# Fitting a minibinder to a DUF1488 protein

The target is a DUF1488 domain-containing protein from Hyphomicrobiales. Its binding site combines an alanine-rich helical face, an adjoining loop and a patch near the end of the chain.

Target sequence: MSLSFPNRSRSYDASTNRIRFIGHDGMFEVPFLVDADVFPGASTEAAYLAAFDAGRDVIQRAAAKAYGYTRRRLYILTASDFR

Starting 94-residue minibinder: MMELERKIEEILRRKERGIELIKKMAKEGYDKAFIRAQVVQLYVDVVEALAKGASKEEKRRIRREAKRLIKKELKDYVPDDIDEDLSVDEEEDQ

This is the structural model for those sequences.
């Protein structure tokens, strides 16, 4: 239960259409992705990042839940992770 | 301003599928903070579509009308305190 998010940076990757952010499990960085399709109708980086910033708390909770559920090499959050 | 309102309504019409999905998420009981994020992305996208090259005063008008029309379109699905989330974008312009 040591996953935290002190690094508040996030970026949009147009080639994969995902938003990247980083969590920390102690000293280890854990990369997370959010499918931009989680934000239907948006078409710009500015809109995706603004949505991420507005929903940061709920996105971090979903990331922590996914991380606690199973270990994966890559965590990609989709709309179902926010139900 | 009828021209600005018409432009925003046209953009929202093109986003009908996305708006419909946001309403569905709200009906399905998704977290309120997640619905706020959905409204913010819609607002920012509308403003970005119209604000290119706009003066500071024109951007203020665009934001005000976009907030009004988006709230009208989403009506019962918008959290009551959504204006707090939309004002963050205004602070970035200062």
């Amino acid at each position: 239960m040591s996953l935290s998010f002190p690094n508040r940076s996030r970026s949009y990757d147009a080639s994969t259409n995902r938003i990247r952010f980083i969590g920390h499990d102690g000293m280890f960085e854990v990369p997370f992705l959010v499918d931009a399709d989680v934000f239907p109708g948006a078409s710009t980086e500015a809109a995706y990042l603004a949505a991420f910033d507005a929903g940061r708390d709920v996105i971090q909770r979903a990331a922590a839940k996914a991380y606690g559920y199973t270990r994966r090499r890559l965590y990609i959050l989709t709309a179902s992770d926010f139900r | 301003m009828m021209e600005l309102e018409r432009k925003i309504e046209e953009i929202l019409r093109r986003k009908e599928r996305g708006i419909e999905l946001i309403k569905k998420m709200a009906k399905e009981g998704y977290d309120k903070a997640f619905i706020r994020a959905q409204v913010v992305q819609l607002y920012v996208d509308v403003v970005e579509a119209l604000a290119k090259g706009a003066s500071k005063e024109e951007k203020r008008r665009i934001r005000r009308e976009a907030k009004r029309l988006i709230k009208k379109e989403l009506k019962d699905y918008v959290p009551d305190d959504i204006d707090e989330d939309l004002s963050v974008d205004e602070e970035e312009d200062q």

All structures and outcomes here are computed, not measured. Each design is compared with the parent, the best sequence so far.

## Around the target's Pro40 loop

Problem: Does p.Leu21Phe, in binder helix 1, reduce affinity?

Solution: Yes, predicted affinity drops sharply. Leu21 rests against target Pro40, while the variant has no reliable pose. An aromatic ring may be too bulky here.

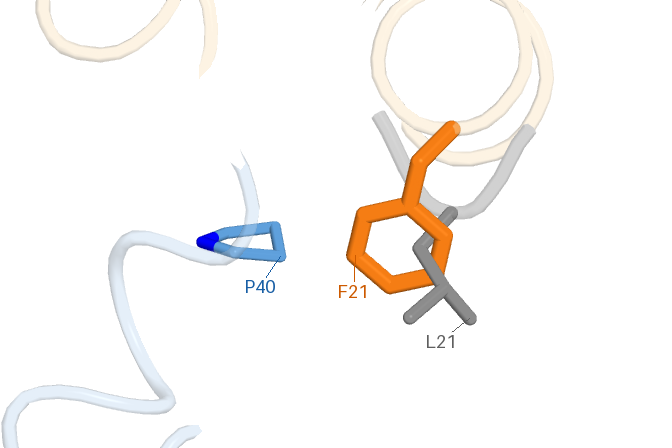
The p.Leu21Phe mutation, with the old side chain gray, the new one orange and target Pro40 blue. The close-ups each come from a single predicted structure, whose polar contacts are dashed; the description keeps to bonds found in a majority of the models.

Problem: If we make p.Gln38Leu, in binder helix 2, do we lose affinity?

Solution: Yes, modelled affinity falls steeply. Gln38 hydrogen-bonds to the backbone of target Val38 and packs against target Phe39. Leucine's side chain cannot make that bond, which may explain why no convincing complex emerges.

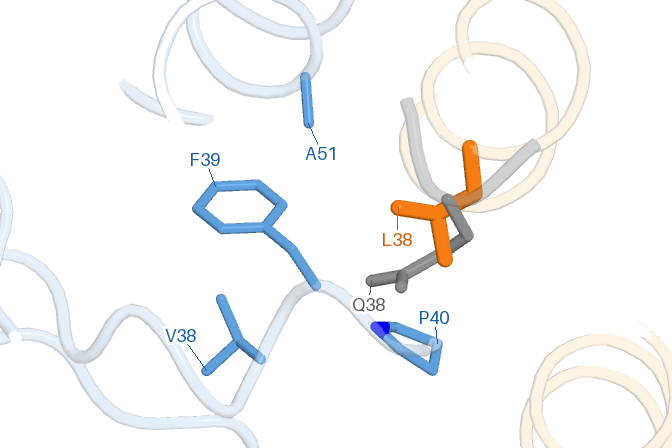
The p.Gln38Leu mutation beside target Val38, Phe39, Pro40 and Ala51.

## The edges of the site

Problem: Where does p.Glu48Asp, in helix 2, stand relative to the parent?

Solution: Far behind in predicted binding. Glu48 lies against target Ala46, but aspartate's placement is uncertain. The shorter side chain may bring its charge too near this nonpolar spot.

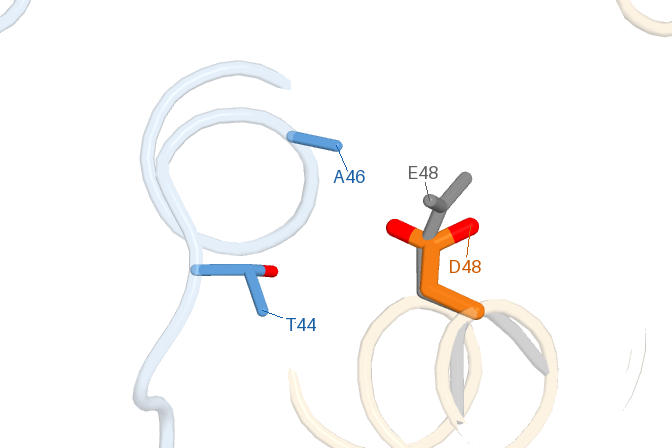
The p.Glu48Asp variant overlaid on the parent's pose, with target Thr44 and Ala46.

Problem: What happens to affinity when p.Tyr30Asn enters the loop between binder helices 1 and 2?

Solution: Computed affinity falls heavily. Tyr30 packs against target Phe82 and Arg83. Small, polar asparagine probably cannot replace that broad ring, and no dependable pose results.

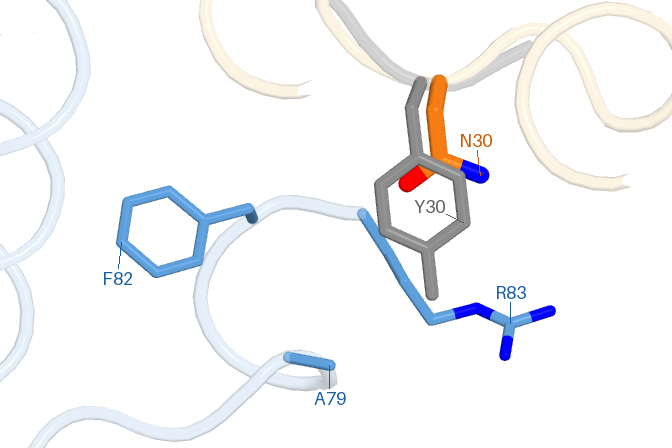
The p.Tyr30Asn variant on the parent's pose, with target Ala79, Phe82 and Arg83.

## Helix 2 against the target's loop

Problem: Would p.Gln41Val make the complex more or less stable?

Solution: Less stable, by prediction. Gln41 touches target Phe39, Ala42, Ala47 and Ala51, and hydrogen-bonds to the target backbone at Pro40 and Ala42. Valine leaves the pose unsettled, perhaps because it branches so close to the binder's backbone.

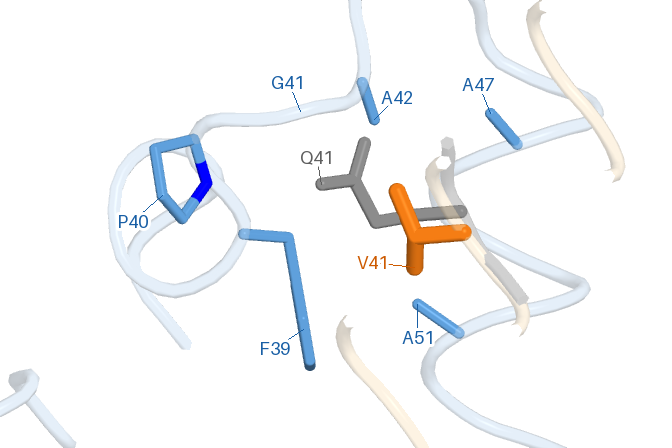
The p.Gln41Val mutation among target Phe39, Ala42, Ala47 and Ala51.

Problem: What is the expected effect of p.Gln38Val on binding?

Solution: It is expected to diminish binding greatly. The new contacts are unclear, but valine, like leucine, lacks the amide that bonds to the target's backbone.

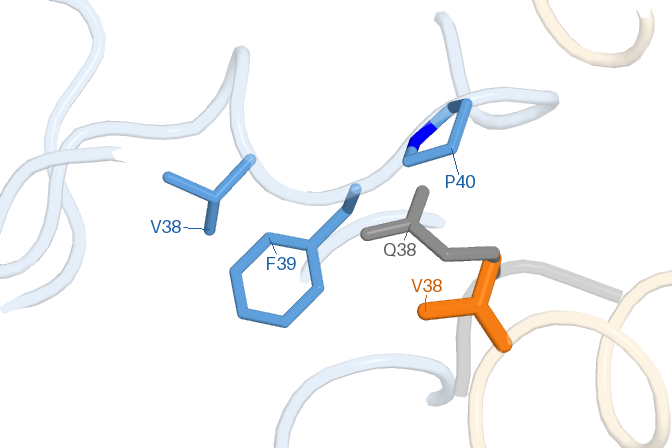
The p.Gln38Val mutation beside target Val38, Phe39 and Pro40.

Problem: Does p.Gln38Trp reduce affinity?

Solution: Yes, predicted affinity decreases greatly, with no trustworthy pose. Tryptophan can donate a hydrogen bond, but its large rings probably cannot reproduce glutamine's approach to target Val38.

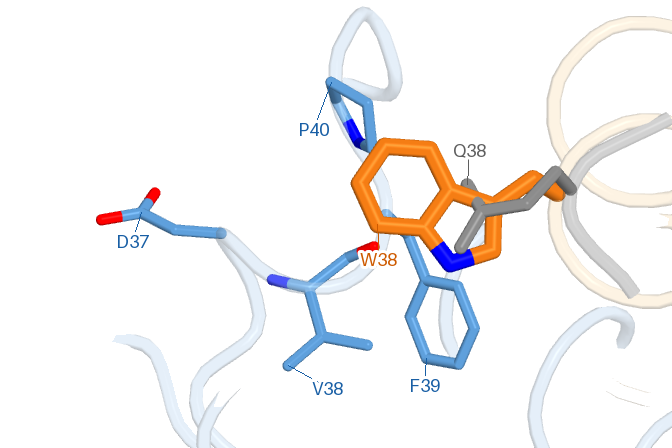
The p.Gln38Trp variant on the parent's pose, with target Asp37 through Pro40.

## The alanine face and the Phe82 patch

Problem: If we make p.Val44Leu, in helix 2, do we lose affinity?

Solution: Yes, the modelled loss is large. Val44 sits on target Ala46, Ala47 and Ala50. The variant cannot be placed reliably, and longer leucine may hold the helices apart.

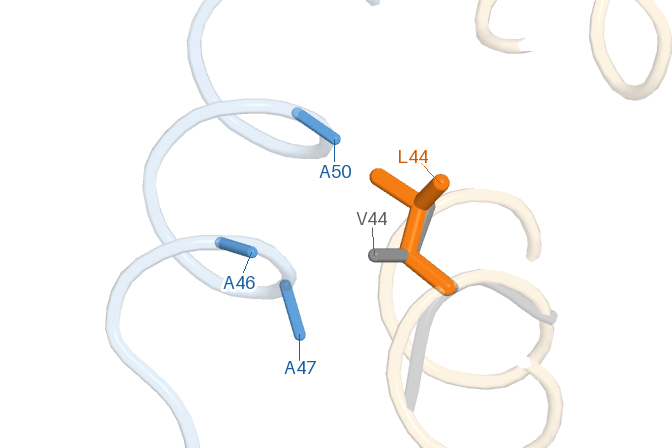
The p.Val44Leu variant on the parent's pose, with target Ala46, Ala47 and Ala50.

Problem: Where does p.Tyr30Val stand against the parent?

Solution: Far behind in computed binding. Its pose is unresolved, but valine seems too short to span target Phe82 and Arg83 as tyrosine does.

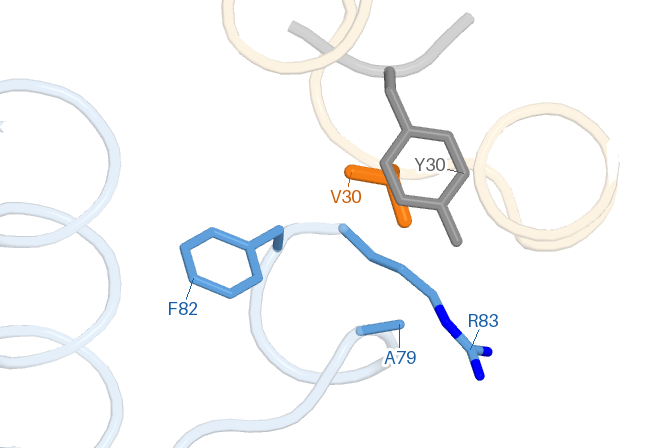
The p.Tyr30Val mutation near target Ala79, Phe82 and Arg83.

Problem: What happens to affinity with p.Val44Ile?

Solution: Predicted affinity plunges. Isoleucine keeps valine's branching and adds just one carbon, yet gives no clear binding arrangement. Space over the target's alanines appears tight.

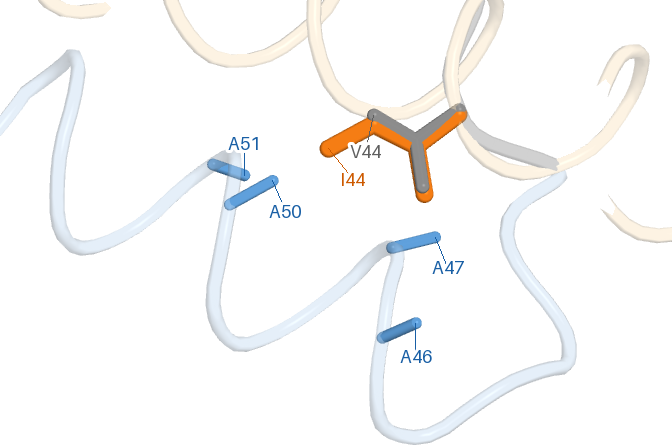
The p.Val44Ile variant on the parent's pose, with target Ala46, Ala47, Ala50 and Ala51.

Problem: With p.Tyr30Ile, would the complex be more or less stable?

Solution: Much less stable in the model, and uncertain in shape. Isoleucine offers more nonpolar surface than valine, but target Phe82 and Arg83 may prefer a flat ring.

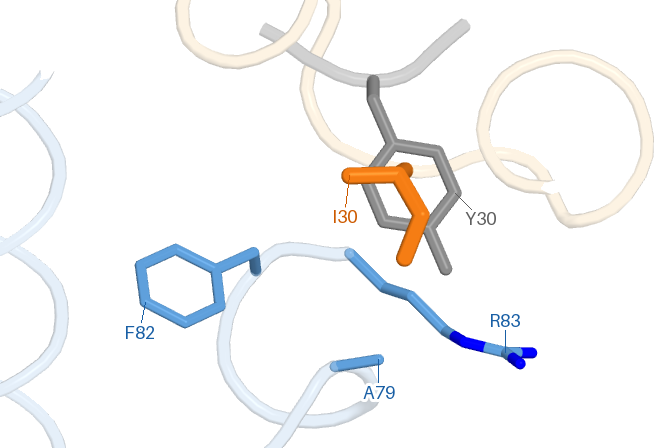
The p.Tyr30Ile mutation near target Ala79, Phe82 and Arg83.

Problem: What effect on binding should we expect from p.Tyr30Phe?

Solution: Much weaker binding is expected. Phenylalanine keeps the ring yet yields no secure pose, suggesting that tyrosine's hydroxyl matters. The parent's contacts do not show why.

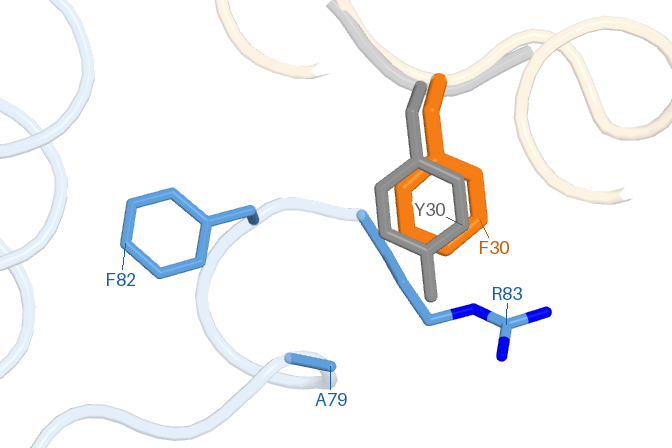
The p.Tyr30Phe variant on the parent's pose, with target Ala79, Phe82 and Arg83.

## The backbone at target Val38

Problem: Does p.Gln38Ile lower affinity?

Solution: Yes, computed affinity is far lower, and the pose is doubtful. Another hydrocarbon side chain may leave the backbone of target Val38 without a polar partner.

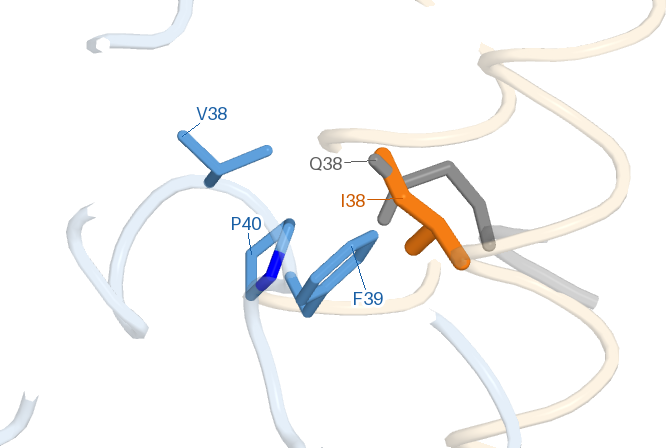
The p.Gln38Ile variant on the parent's pose, with target Val38, Phe39 and Pro40.

Problem: Do we lose affinity with p.Gln38Ser?

Solution: Yes, a large loss is predicted, with no settled interface. Serine can hydrogen-bond, but probably cannot reach as far as glutamine.

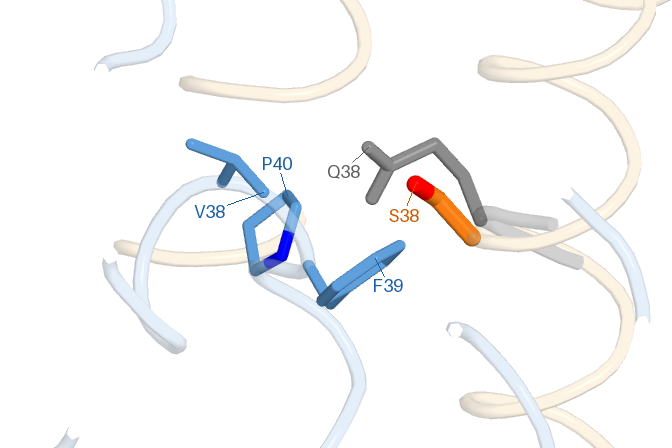
The p.Gln38Ser mutation beside target Val38, Phe39 and Pro40.

Problem: How does p.Gln38Ala compare with the parent?

Solution: It trails far behind in modelled binding. No firm pose emerges, and a lone methyl presumably sacrifices both the hydrogen bond and the packing against target Phe39. The starting sequence remains the parent.

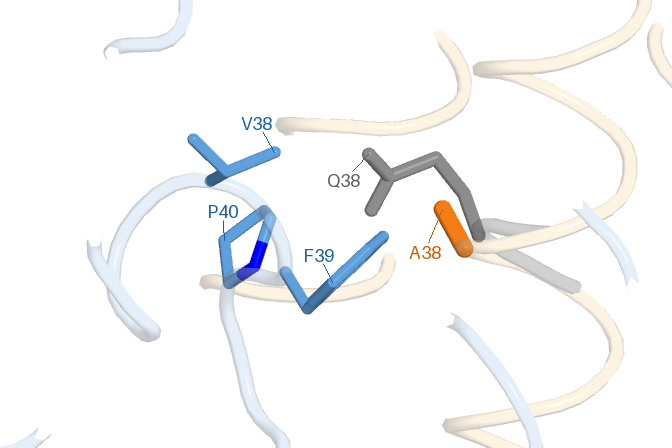
The p.Gln38Ala variant on the parent's pose, with target Val38, Phe39 and Pro40.

## Along the target's alanine-rich helix

Problem: What happens to affinity when p.Asp85Tyr enters a loop near the binder's end?

Solution: Predicted affinity rises, and the mutation is kept. Asp85 has no consistent target contact, whereas tyrosine lies against target Ala50, Asp53 and Ala54. Covering that surface seems to outweigh the packing lost between binder Gln41 and target Phe39. Removing a negative charge near Asp53 may also help.

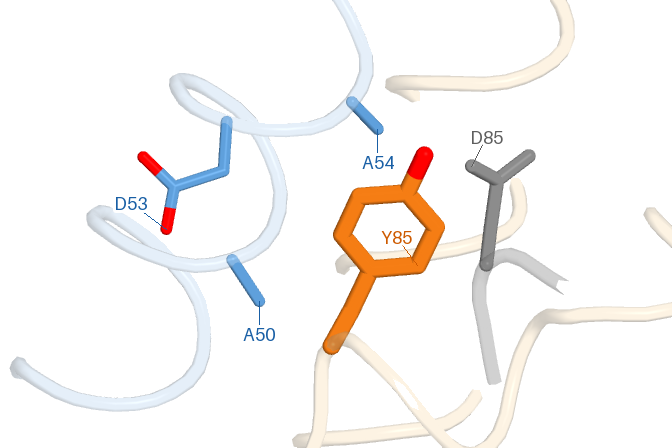
The p.Asp85Tyr mutation, with the old binder laid onto the new pose, beside target Ala50, Asp53 and Ala54.

Problem: Would adding p.Glu48Ile make the complex more or less stable?

Solution: More stable, by prediction, so it carries forward too. Glutamate packs against target Ala46, while isoleucine only grazes target Thr44 and Ala46. Contacts do not explain the gain, which may come from removing a charge.

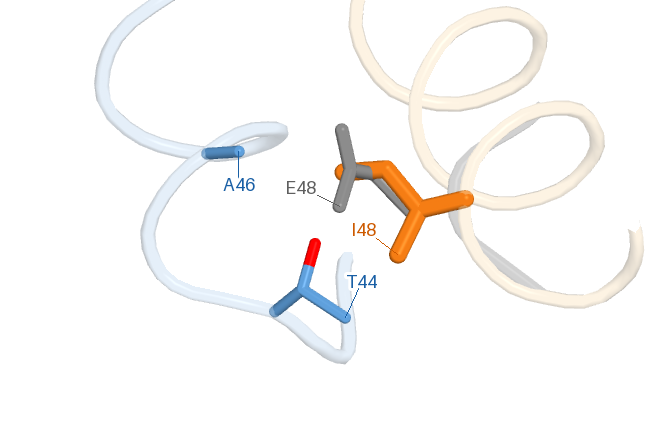
The p.Glu48Ile mutation beside target Thr44 and Ala46.

Problem: What is the expected effect of p.Gln41Gly?

Solution: It is expected to enhance binding greatly, and it is retained. In this parent, glutamine packs into the target's loop and against its Ala47 and Ala51, bonding to the backbone of target Ala42. Glycine merely brushes that surface.

Elsewhere, binder Ile22 and Gln38 gain contact with target Pro40, and binder Leu42 meets target Gly41, although binder Val44 leaves target Ala46. Removing the side chain plausibly lets the target's loop settle closer, which valine would obstruct.

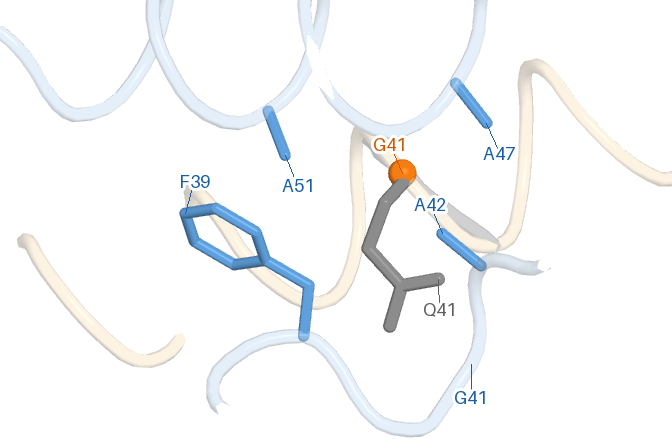
The p.Gln41Gly mutation among target Phe39, Gly41, Ala42, Ala47 and Ala51.

## The whole interface

The best design combines p.Gln41Gly, p.Glu48Ile and p.Asp85Tyr. It ranks far above the start, with a confidently predicted interface.

Final sequence: MMELERKIEEILRRKERGIELIKKMAKEGYDKAFIRAQVVGLYVDVVIALAKGASKEEKRRIRREAKRLIKKELKDYVPDDIDEYLSVDEEEDQ

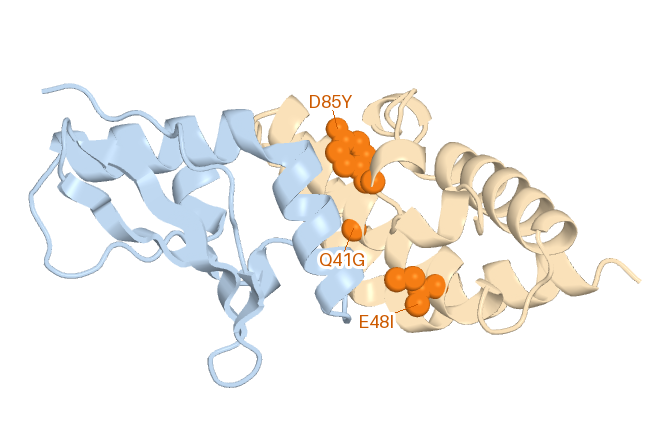
The final complex, with the target pale blue, the binder pale orange and side chains that differ from the start as orange spheres.

The predictions favor a binder helix that lies close to the target, with glycine at 41 and compact valine at 44. They prefer glutamine at 38 to reach the target's backbone, leucine at 21 against target Pro40, uncharged isoleucine at 48, and tyrosines at 30 and 85 to cover the flanks.

Other binder residues contribute contacts but go untested. Phe34 packs against target Val38, Val58 and Phe82, Asp31 forms a salt bridge with target Arg61, and Asp45 hydrogen-bonds to target Ser43 and Thr44.

At least in the starting binder, the predictions argue against extra bulk at 21 or 44, valine at 41, aspartate at 48, and every tested replacement for Tyr30 or Gln38.